Client: The target is an acyl carrier protein from Betaproteobacteria: MTYEQFIEQIRNFIATRAKVQPQVIQADTPLIDSGYVDSLLLTELILFVEDLLGCNIDIDDFRISKFETIESIYQNYGHR
The starting binder is a nanobody: QVQLVETGGGLVQAGGSLRLSCATSGFTATLWFAGWYRQAPGKERELVASIRWSGKMKYADSVKGRFTISRDNAKNTISLEMNSLKPDDTAVYYCNIRDLLDPDGDNWGQGTQVTVSS

A model of the two together, with the target as the first chain:
């Protein structure tokens, strides 16, 4: 999938569950620091990213900093 | 303070079995990754098996079918059952548990030696 398709999928996933407008979530929005992604949504987001990219995120692959922004998620997992 | 204590290591003949146990204390996160790593002399530490908050497990190719990881939340233990042991499994085994949200949250035990003689 393209970078733009990935951004849109993650944006819509987060916006729906955080009950915010998609426009407030950009590729460089700090997801956790902004409060849009809490611990519960983070677990759902991890599962969504795994499904979307066909990857498996485990103890060696996960650091919270990799989920800082949508862009960082793509950079860390989108080329695997 | 989070503390991890590994037990169950020892000397075993090739083809034998061991069960490692990691007692966790002071760890309160409900969303976590946990794993067993090993390090042989002159080699880098490698992940052997992992389990996460959801129960999903992953194994290194070299141990698939022989090792089983489990977590007992009631006893706060992470276990590694090792069957069909080979000399190449000789290493110090470490458990590790991480809070999903803690960027500095790697918690390691001091390790337990597993030695598999041929």
């Amino acid at each position: 999938m393209t970078y733009e398709q990935f951004i849109e999928q993650i944006r819509n996933f987060i916006a729906t569950r955080a009950k915010v407008q998609p426009q407030v979530i950009q590729a460089d929005t700090p997801l956790i620091d902004s409060g849009y992604v809490d611990s519960l949504l983070l677990t759902e987001l991890i599962l969504f990213v795994e499904d979307l990219l066909g990857c498996n995120i485990d103890i060696d692959d996960f650091r919270i900093s990799k989920f800082e922004t949508i862009e960082s998620i793509y950079q860390n997992y989108g080329h695997r | 303070q989070v503390q991890l204590v590994e037990t169950g290591g020892g000397l075993v003949q090739a083809g034998g079995s061991l069960r490692l146990s990691c007692a966790t204390s002071g760890f309160t996160a409900t969303l976590w990754f946990a794993g067993w790593y090993r390090q042989a002399p002159g080699k880098e530490r490698e992940l052997v098996a992992s389990i996460r908050w959801s129960g999903k497990m992953k194994y290194a190719d070299s141990v698939k079918g022989r090792f089983t990881i489990s977590r007992d939340n009631a006893k706060n233990t992470i276990s590694l059952e090792m069957n069909s042991l080979k000399p190449d499994d000789t290493a110090v085994y470490y458990c590790n548990i991480r809070d999903l949200l803690d960027p500095d949250g790697d918690n390691w035990g001091q390790g337990t030696q597993v030695t598999v003689s041929s």
Where do they meet?

Consultant: The target offers a largely hydrophobic helical face, including Leu42, Thr43, Ile46 and Leu47, beside a loop from Asn56 to Arg63 that mixes greasy and charged residues. Numbering is sequential along each chain, not an antibody scheme. All structures and binding changes here are computed rather than measured.

Client: Does replacing the binder's Leu31 with Tyr make it bind more tightly than the start?

Consultant: No, it is predicted to bind far less tightly. Leu31, in CDR1, rests against the target's Ser39 and Thr43. With Tyr, no reliable complex emerges, perhaps because the ring is too bulky.

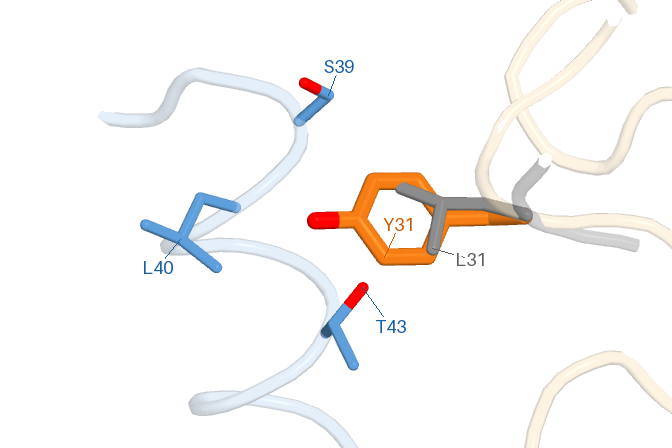
Leu31 to Tyr near target Ser39, Leu40 and Thr43, with the old side chain gray, the new orange and target residues blue. In every panel, a dashed line is a polar contact in that particular model; the discussion ignores those that don't recur across predictions.

Client: Is binding tighter or looser with Phe33 to Arg, Arg98 to Tyr and Leu100 to Trp?

Consultant: Far looser, by prediction. Phe33 in CDR1 and Leu100 in CDR3 both touch the target's Phe62, while Arg98 hydrogen-bonds to its loop backbone. The variant has no dependable placement, and blame cannot be divided.

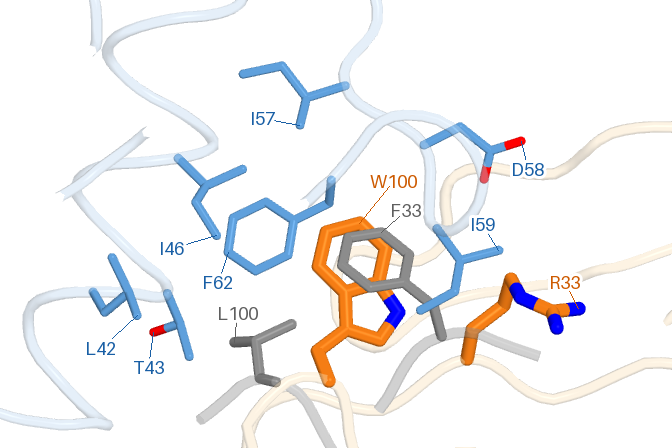
Leu100 to Trp and Phe33 to Arg near target Ile46, Ile59 and Phe62.

Client: Does Leu31 to Ile give the target a stronger partner?

Consultant: No, a weaker one is predicted. Ile still touches the target's Ser39 and Thr43, so contacts alone don't explain it. Branching nearer the backbone may fit less comfortably.

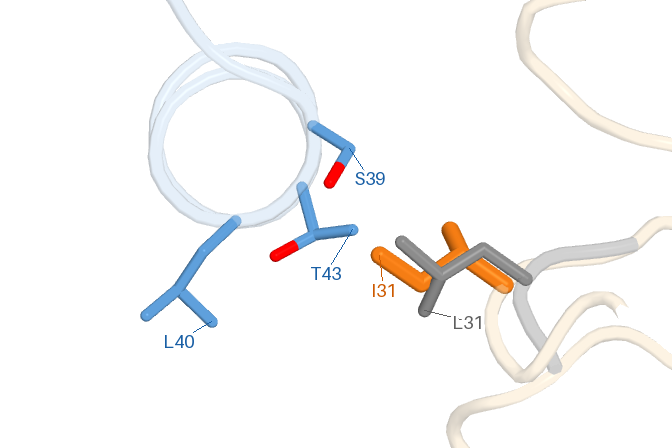
Leu31 to Ile beside target Ser39, Leu40 and Thr43.

Client: Does the Arg98 to Phe variant bind less or more avidly?

Consultant: Much less avidly, the predictions say, with no trustworthy arrangement. Arg98, in CDR3, lies near the target's like-charged Arg63, but hydrogen-bonds to the backbone of target Ile59 and Phe62. A phenyl ring cannot do that, which probably outweighs any relief from repulsion.

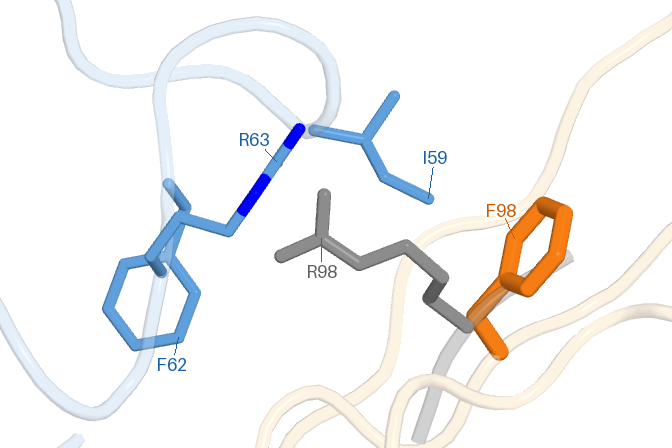
Arg98 to Phe near target Ile59, Phe62 and Arg63.

Client: Is binding better with Leu31 to Ser, Ala34 to Ser, Ser50 to Asn and Asp106 to Gly?

Consultant: No, it is computed to be far worse, without a settled complex. The last three positions only graze the target's loop, so losing Leu31's packing is a plausible, unisolated cause.

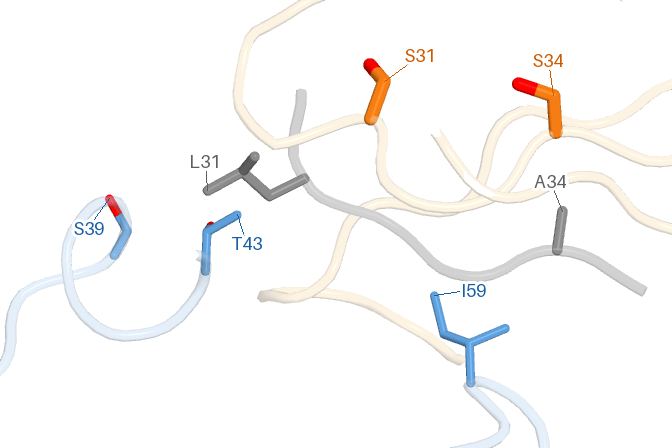
Leu31 to Ser and Ala34 to Ser near target Ser39, Thr43 and Ile59.

Client: Does Trp53 to His tighten binding?

Consultant: No, predicted binding is much looser, and the placement becomes uncertain. Trp53, in CDR2, lies on the target's Thr43 and Ile46. His is probably too polar for that patch.

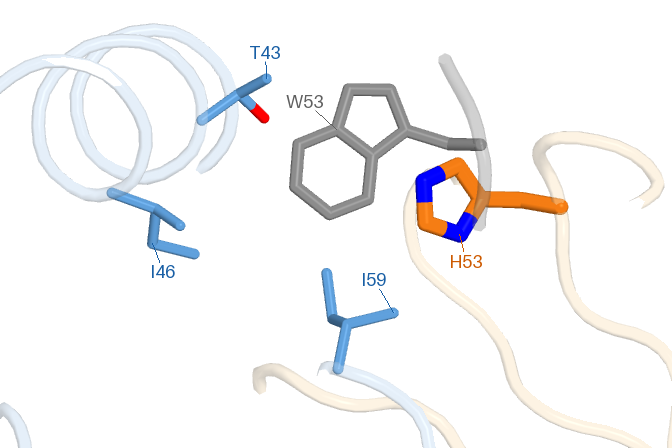
Trp53 to His near target Thr43, Ile46 and Ile59.

Client: Is the grip tighter or looser with Gly35 to Lys, Ser50 to Asp and Lys58 to Met?

Consultant: Far looser in the model, with no convincing complex. Met cannot keep the binder's Lys58 salt bridge to the target's Asp58. The other two put charges near the target's greasy Ile59, so any of them could hurt.

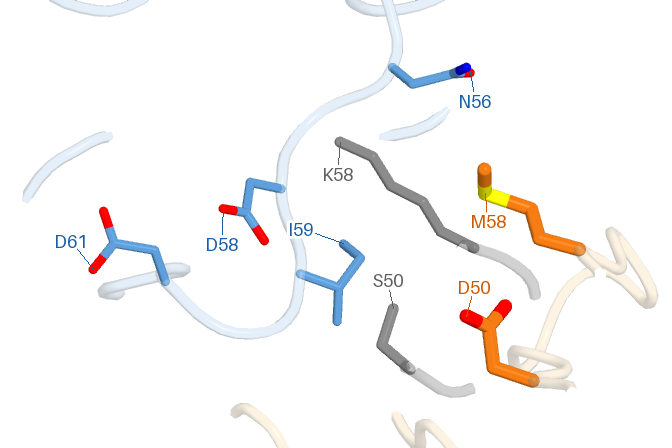
Lys58 to Met and Ser50 to Asp near target Asn56, Asp58 and Ile59.

Client: Do Leu31 to His, Phe33 to Val, Asn96 to Trp and Arg98 to Met make a stronger partner?

Consultant: No, a much weaker one is expected, with no reliable placement. Two packing residues change, Arg98's hydrogen-bonding group disappears, and a large ring arrives where Asn96 brushes the target's Ile59. Their effects cannot be separated.

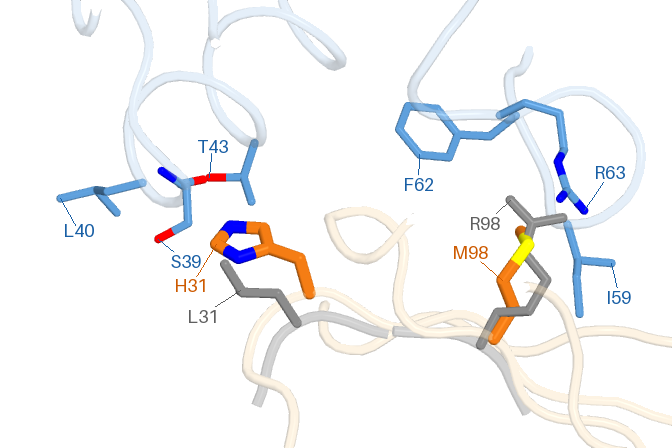
Leu31 to His and Arg98 to Met, laid onto the earlier design's pose, near target Thr43, Ile59 and Phe62.

Client: Is binding less or more avid with Ser50 to Phe, Arg52 to Ile, Arg98 to Tyr and Asp106 to Glu?

Consultant: Far less avid, by prediction, and the complex is unresolved. Arg52, in CDR2, salt-bridges to the target's Glu50 and hydrogen-bonds to the backbone of target Ile57. Ile can do neither, and removing Arg98 may compound that.

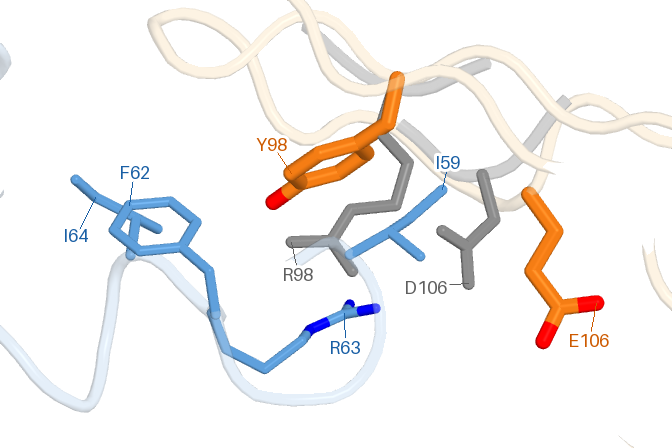
Arg98 to Tyr and Asp106 to Glu, laid onto the earlier design's pose, near target Phe62, Arg63 and Ile64.

Client: Does the binder do better with Pro103 to Asp?

Consultant: Yes, predicted binding is better. Pro103, in CDR3, simply leans on the target's Ile64. Asp keeps that contact, reaches target Arg63, and hydrogen-bonds to the backbone of Ile64 and Ser65 and to Ser65's side chain. Those bonds plausibly explain the gain. This becomes the best design so far and the base for further replacements.

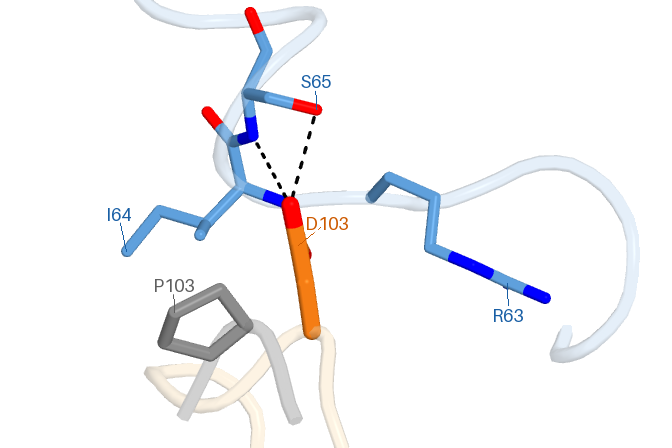
Pro103 to Asp beside target Arg63, Ile64 and Ser65.

Client: Do Phe33 to Tyr, Arg52 to Gln and Leu100 to Ile bind more tightly than that?

Consultant: No, less tightly in the prediction. The binder shifts position. Gln52 lacks the salt bridge to target Glu50, Ile100 keeps target Phe62 but loses Leu42 and Ile46, and Tyr33 slides toward target Asp60. That Asp trades its hydrogen bond with binder Tyr37 for a salt bridge with binder Lys58, apparently too little compensation.

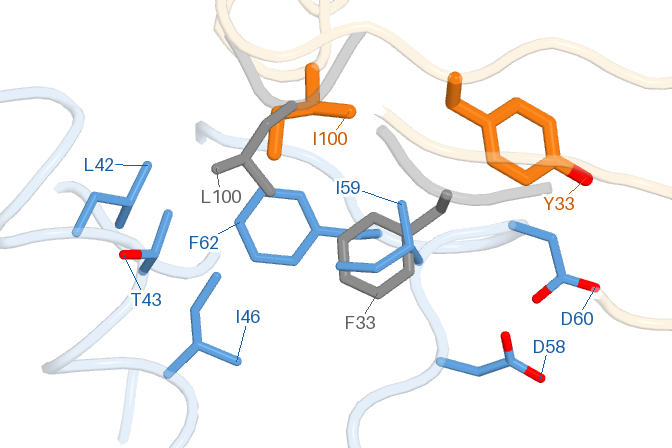
Leu100 to Ile and Phe33 to Tyr near target Ile46, Asp60 and Phe62.

Client: Tighter or looser with Leu31 to Met, Phe33 to Asn and Leu100 to Ala?

Consultant: Much looser, as modelled, with no credible placement. Asn and Ala probably leave the target's Ile59, Phe62 and Ile46 poorly covered, though no replacement is isolated.

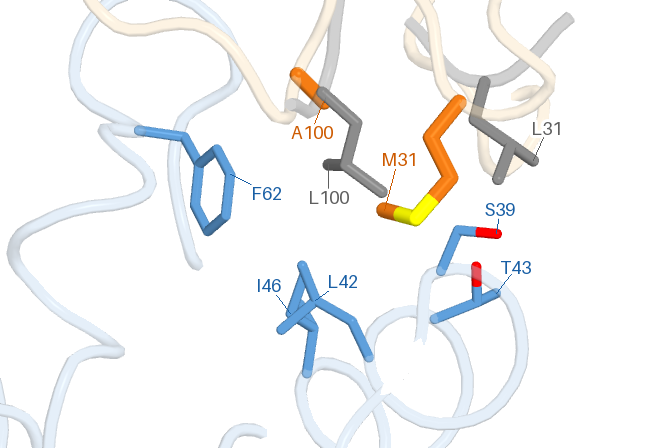
Leu100 to Ala and Leu31 to Met near target Ser39, Ile46 and Phe62.

Client: Do Trp53 to Phe, Ser54 to Asp and Leu101 to Met offer a stronger partner?

Consultant: Yes, a stronger one is predicted. Phe53 keeps the target's Thr43 and Ile46 and adds Leu47, which the binder's Asp54 just brushes. Met101 loses Leu's steady contact with target Ser39 and Ile64. Binder Ser50 gains a hydrogen bond to target Asp58, while two salt bridges and one Arg98 hydrogen bond go. Phe's hydrophobic fit may help, but credit belongs to the set. All three carry forward.

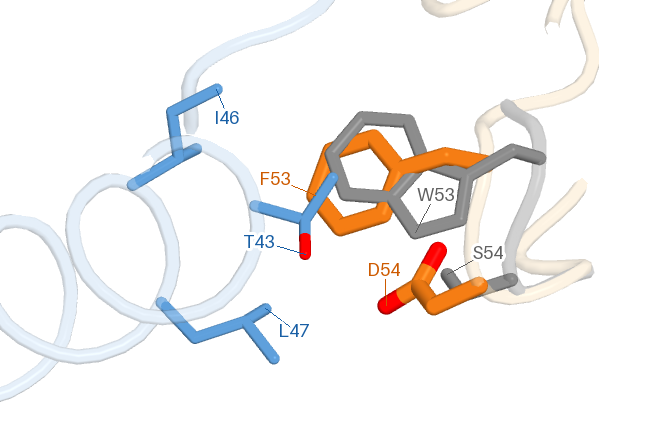
Trp53 to Phe and Ser54 to Asp beside target Thr43, Ile46 and Leu47.

Client: Less or more avid with Thr30 to Ile, Trp32 to Tyr and Ala34 to Glu?

Consultant: Less avid than the best design so far, by prediction. Position 30 makes no steady contact either way, and Tyr32 gives up Trp's packing on target Ser39, Leu42 and Thr43. Glu34 puts a charge near target Ile59, possibly unsettling neighbouring binder Phe33, which loses target Ile46 and Ile57.

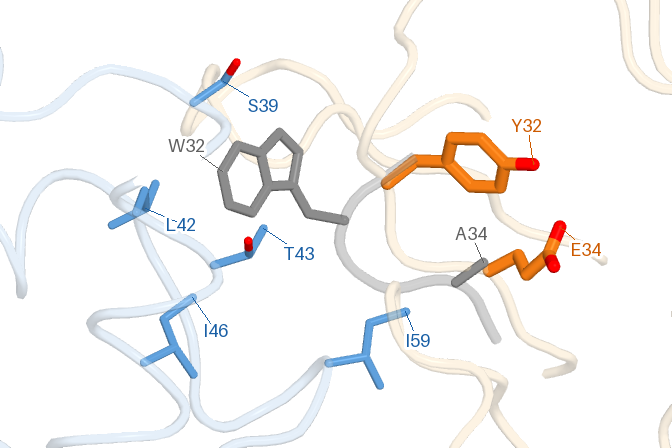
Trp32 to Tyr and Ala34 to Glu near target Leu42, Thr43 and Ile59.

Client: Is binding better with Ala29 to Gly, Thr30 to Ile, Trp32 to Tyr and Asp103 to Gln?

Consultant: Yes, it is computed to be better, and all four carry forward. The three CDR1 residues make no steady contact, and Gln103 gives up Asp's hydrogen bonds, merely grazing target Ile64. However, binder Leu100 gains target Thr43, Ile46 and Phe62, so the loops may seat better. Ile30 and Tyr32 also appear in the previous variant, which casts suspicion on its Glu34 without proving it responsible.

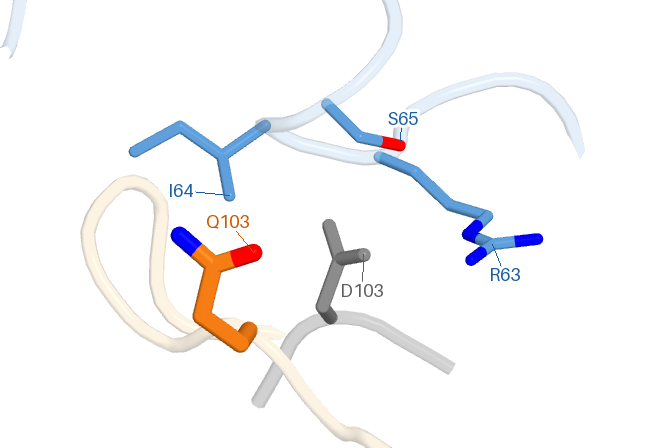
Asp103 to Gln near target Arg63, Ile64 and Ser65.

Client: Do Phe33 to Pro, Arg52 to Ser, Lys58 to Arg and Leu100 to Asp tighten binding further?

Consultant: No, predicted binding is far looser, with no dependable complex. Binder Lys58 is marginal by now, so likelier causes are the lost Phe33 ring, the lost Arg52 salt bridge, and a charge replacing Leu100 among the target's hydrophobic residues.

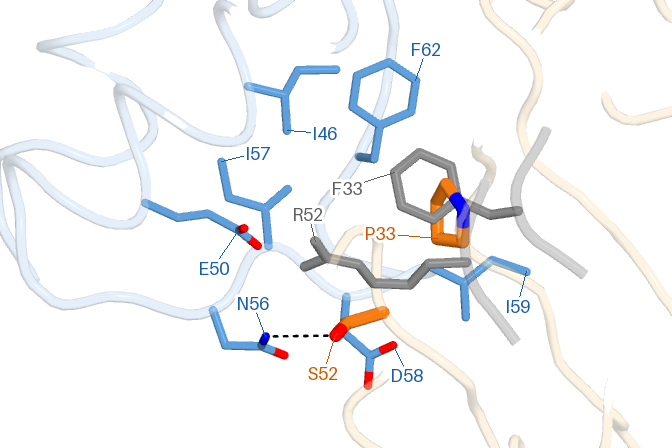
Phe33 to Pro and Arg52 to Ser near target Glu50, Ile57 and Phe62.

Client: Tighter or looser with Asp102 to Gly?

Consultant: Neither; it is expected to bind about as well. Both residues scarcely reach the target's Ile64, so this CDR3 side chain seems to contribute little. The best design so far keeps Asp.

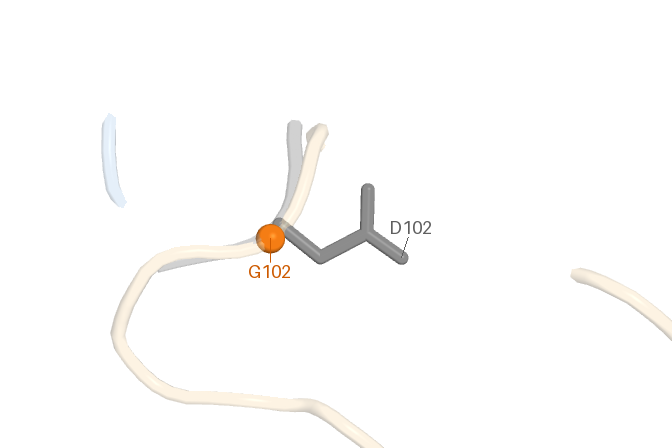
Asp102 to Gly, with no target residue close enough to draw.

Client: Do Leu31 to Tyr, Phe33 to Asp and Arg52 to Lys give a stronger partner?

Consultant: No, a far weaker one is predicted, with no reliable placement. Tyr31 is already damaging alone in the starting design, and Asp33 brings negative charge near the target's Asp58. Lys52 keeps Arg's charge but cannot be judged in this company.

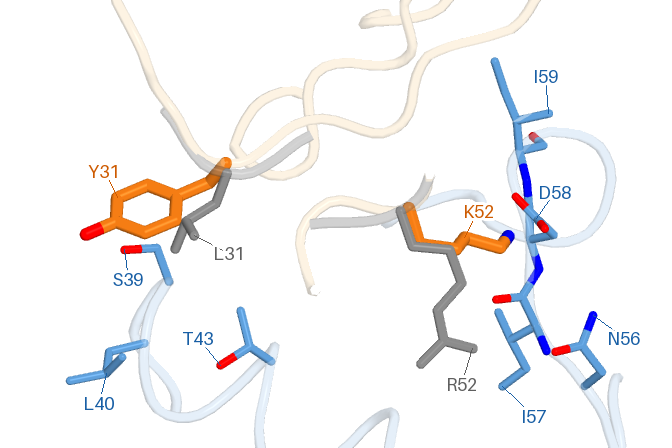
Leu31 to Tyr and Arg52 to Lys, laid onto the earlier design's pose, near target Ser39, Thr43 and Ile57.

Client: Less or more avid with Arg52 to Pro, Asp99 to Ser, Leu100 to Tyr and Asp102 to Ser?

Consultant: Much less avid in the prediction, and the arrangement is uncertain. Both binder aspartates are peripheral. More likely, Pro52 forfeits the bridge to target Glu50, or Tyr100 crowds the space Leu fills between target Leu42, Ile46 and Phe62.

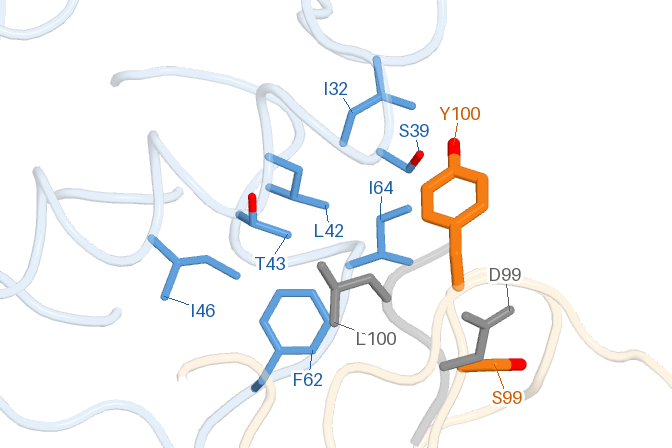
Leu100 to Tyr and Asp99 to Ser, laid onto the earlier design's pose, near target Leu42, Ile46 and Phe62.

Client: Which design is best overall?

Consultant: The one with Gly29, Ile30, Tyr32, Phe53, Asp54, Met101 and Gln103. It is predicted to bind far better than the start, with a confidently modelled interface in which Met101 does touch target Ser39 and Ile64. Its sequence is: QVQLVETGGGLVQAGGSLRLSCATSGFTGILYFAGWYRQAPGKERELVASIRFDGKMKYADSVKGRFTISRDNAKNTISLEMNSLKPDDTAVYYCNIRDLMDQDGDNWGQGTQVTVSS

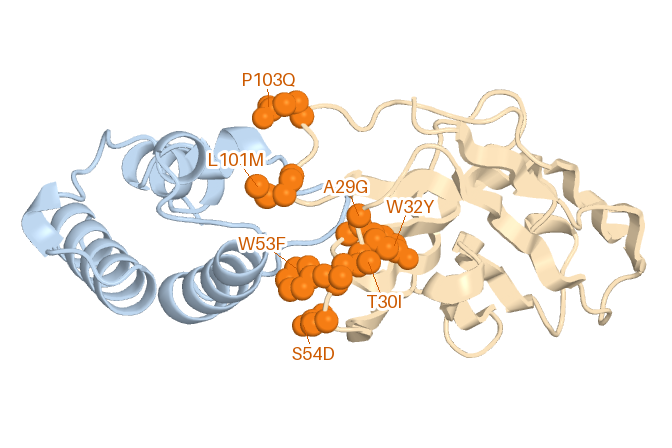
The final complex, with the target pale blue, the binder pale orange and side chains differing from the start as orange spheres.

Client: What does this target want from a binder?

Consultant: The predictions favor well-fitted hydrophobic side chains: Leu31 on the target's Ser39 and Thr43, Phe53 on its Thr43, Ile46 and Leu47, Leu100 between its helix and Phe62, and Phe33 along its loop. Around these they favor polar anchors: Arg52 for the target's Glu50 and Ile57 backbone, Arg98 for its loop backbone, and Tyr37 and Ser50 for its Asp60 and Asp58. The case for Phe33, Arg52 and Leu100 rests on contacts and combined replacements, and that for Tyr37 and Ser50 mainly on contacts.

Binder positions 102 and 103 look more tolerant: Asp103 improves on Pro, yet its hydrogen bonds are dispensable in the best design. The predictions argue against Tyr or Ile at 31, His at 53, an aromatic ring in place of Arg98, and, less certainly, charges against the target's hydrophobic patch.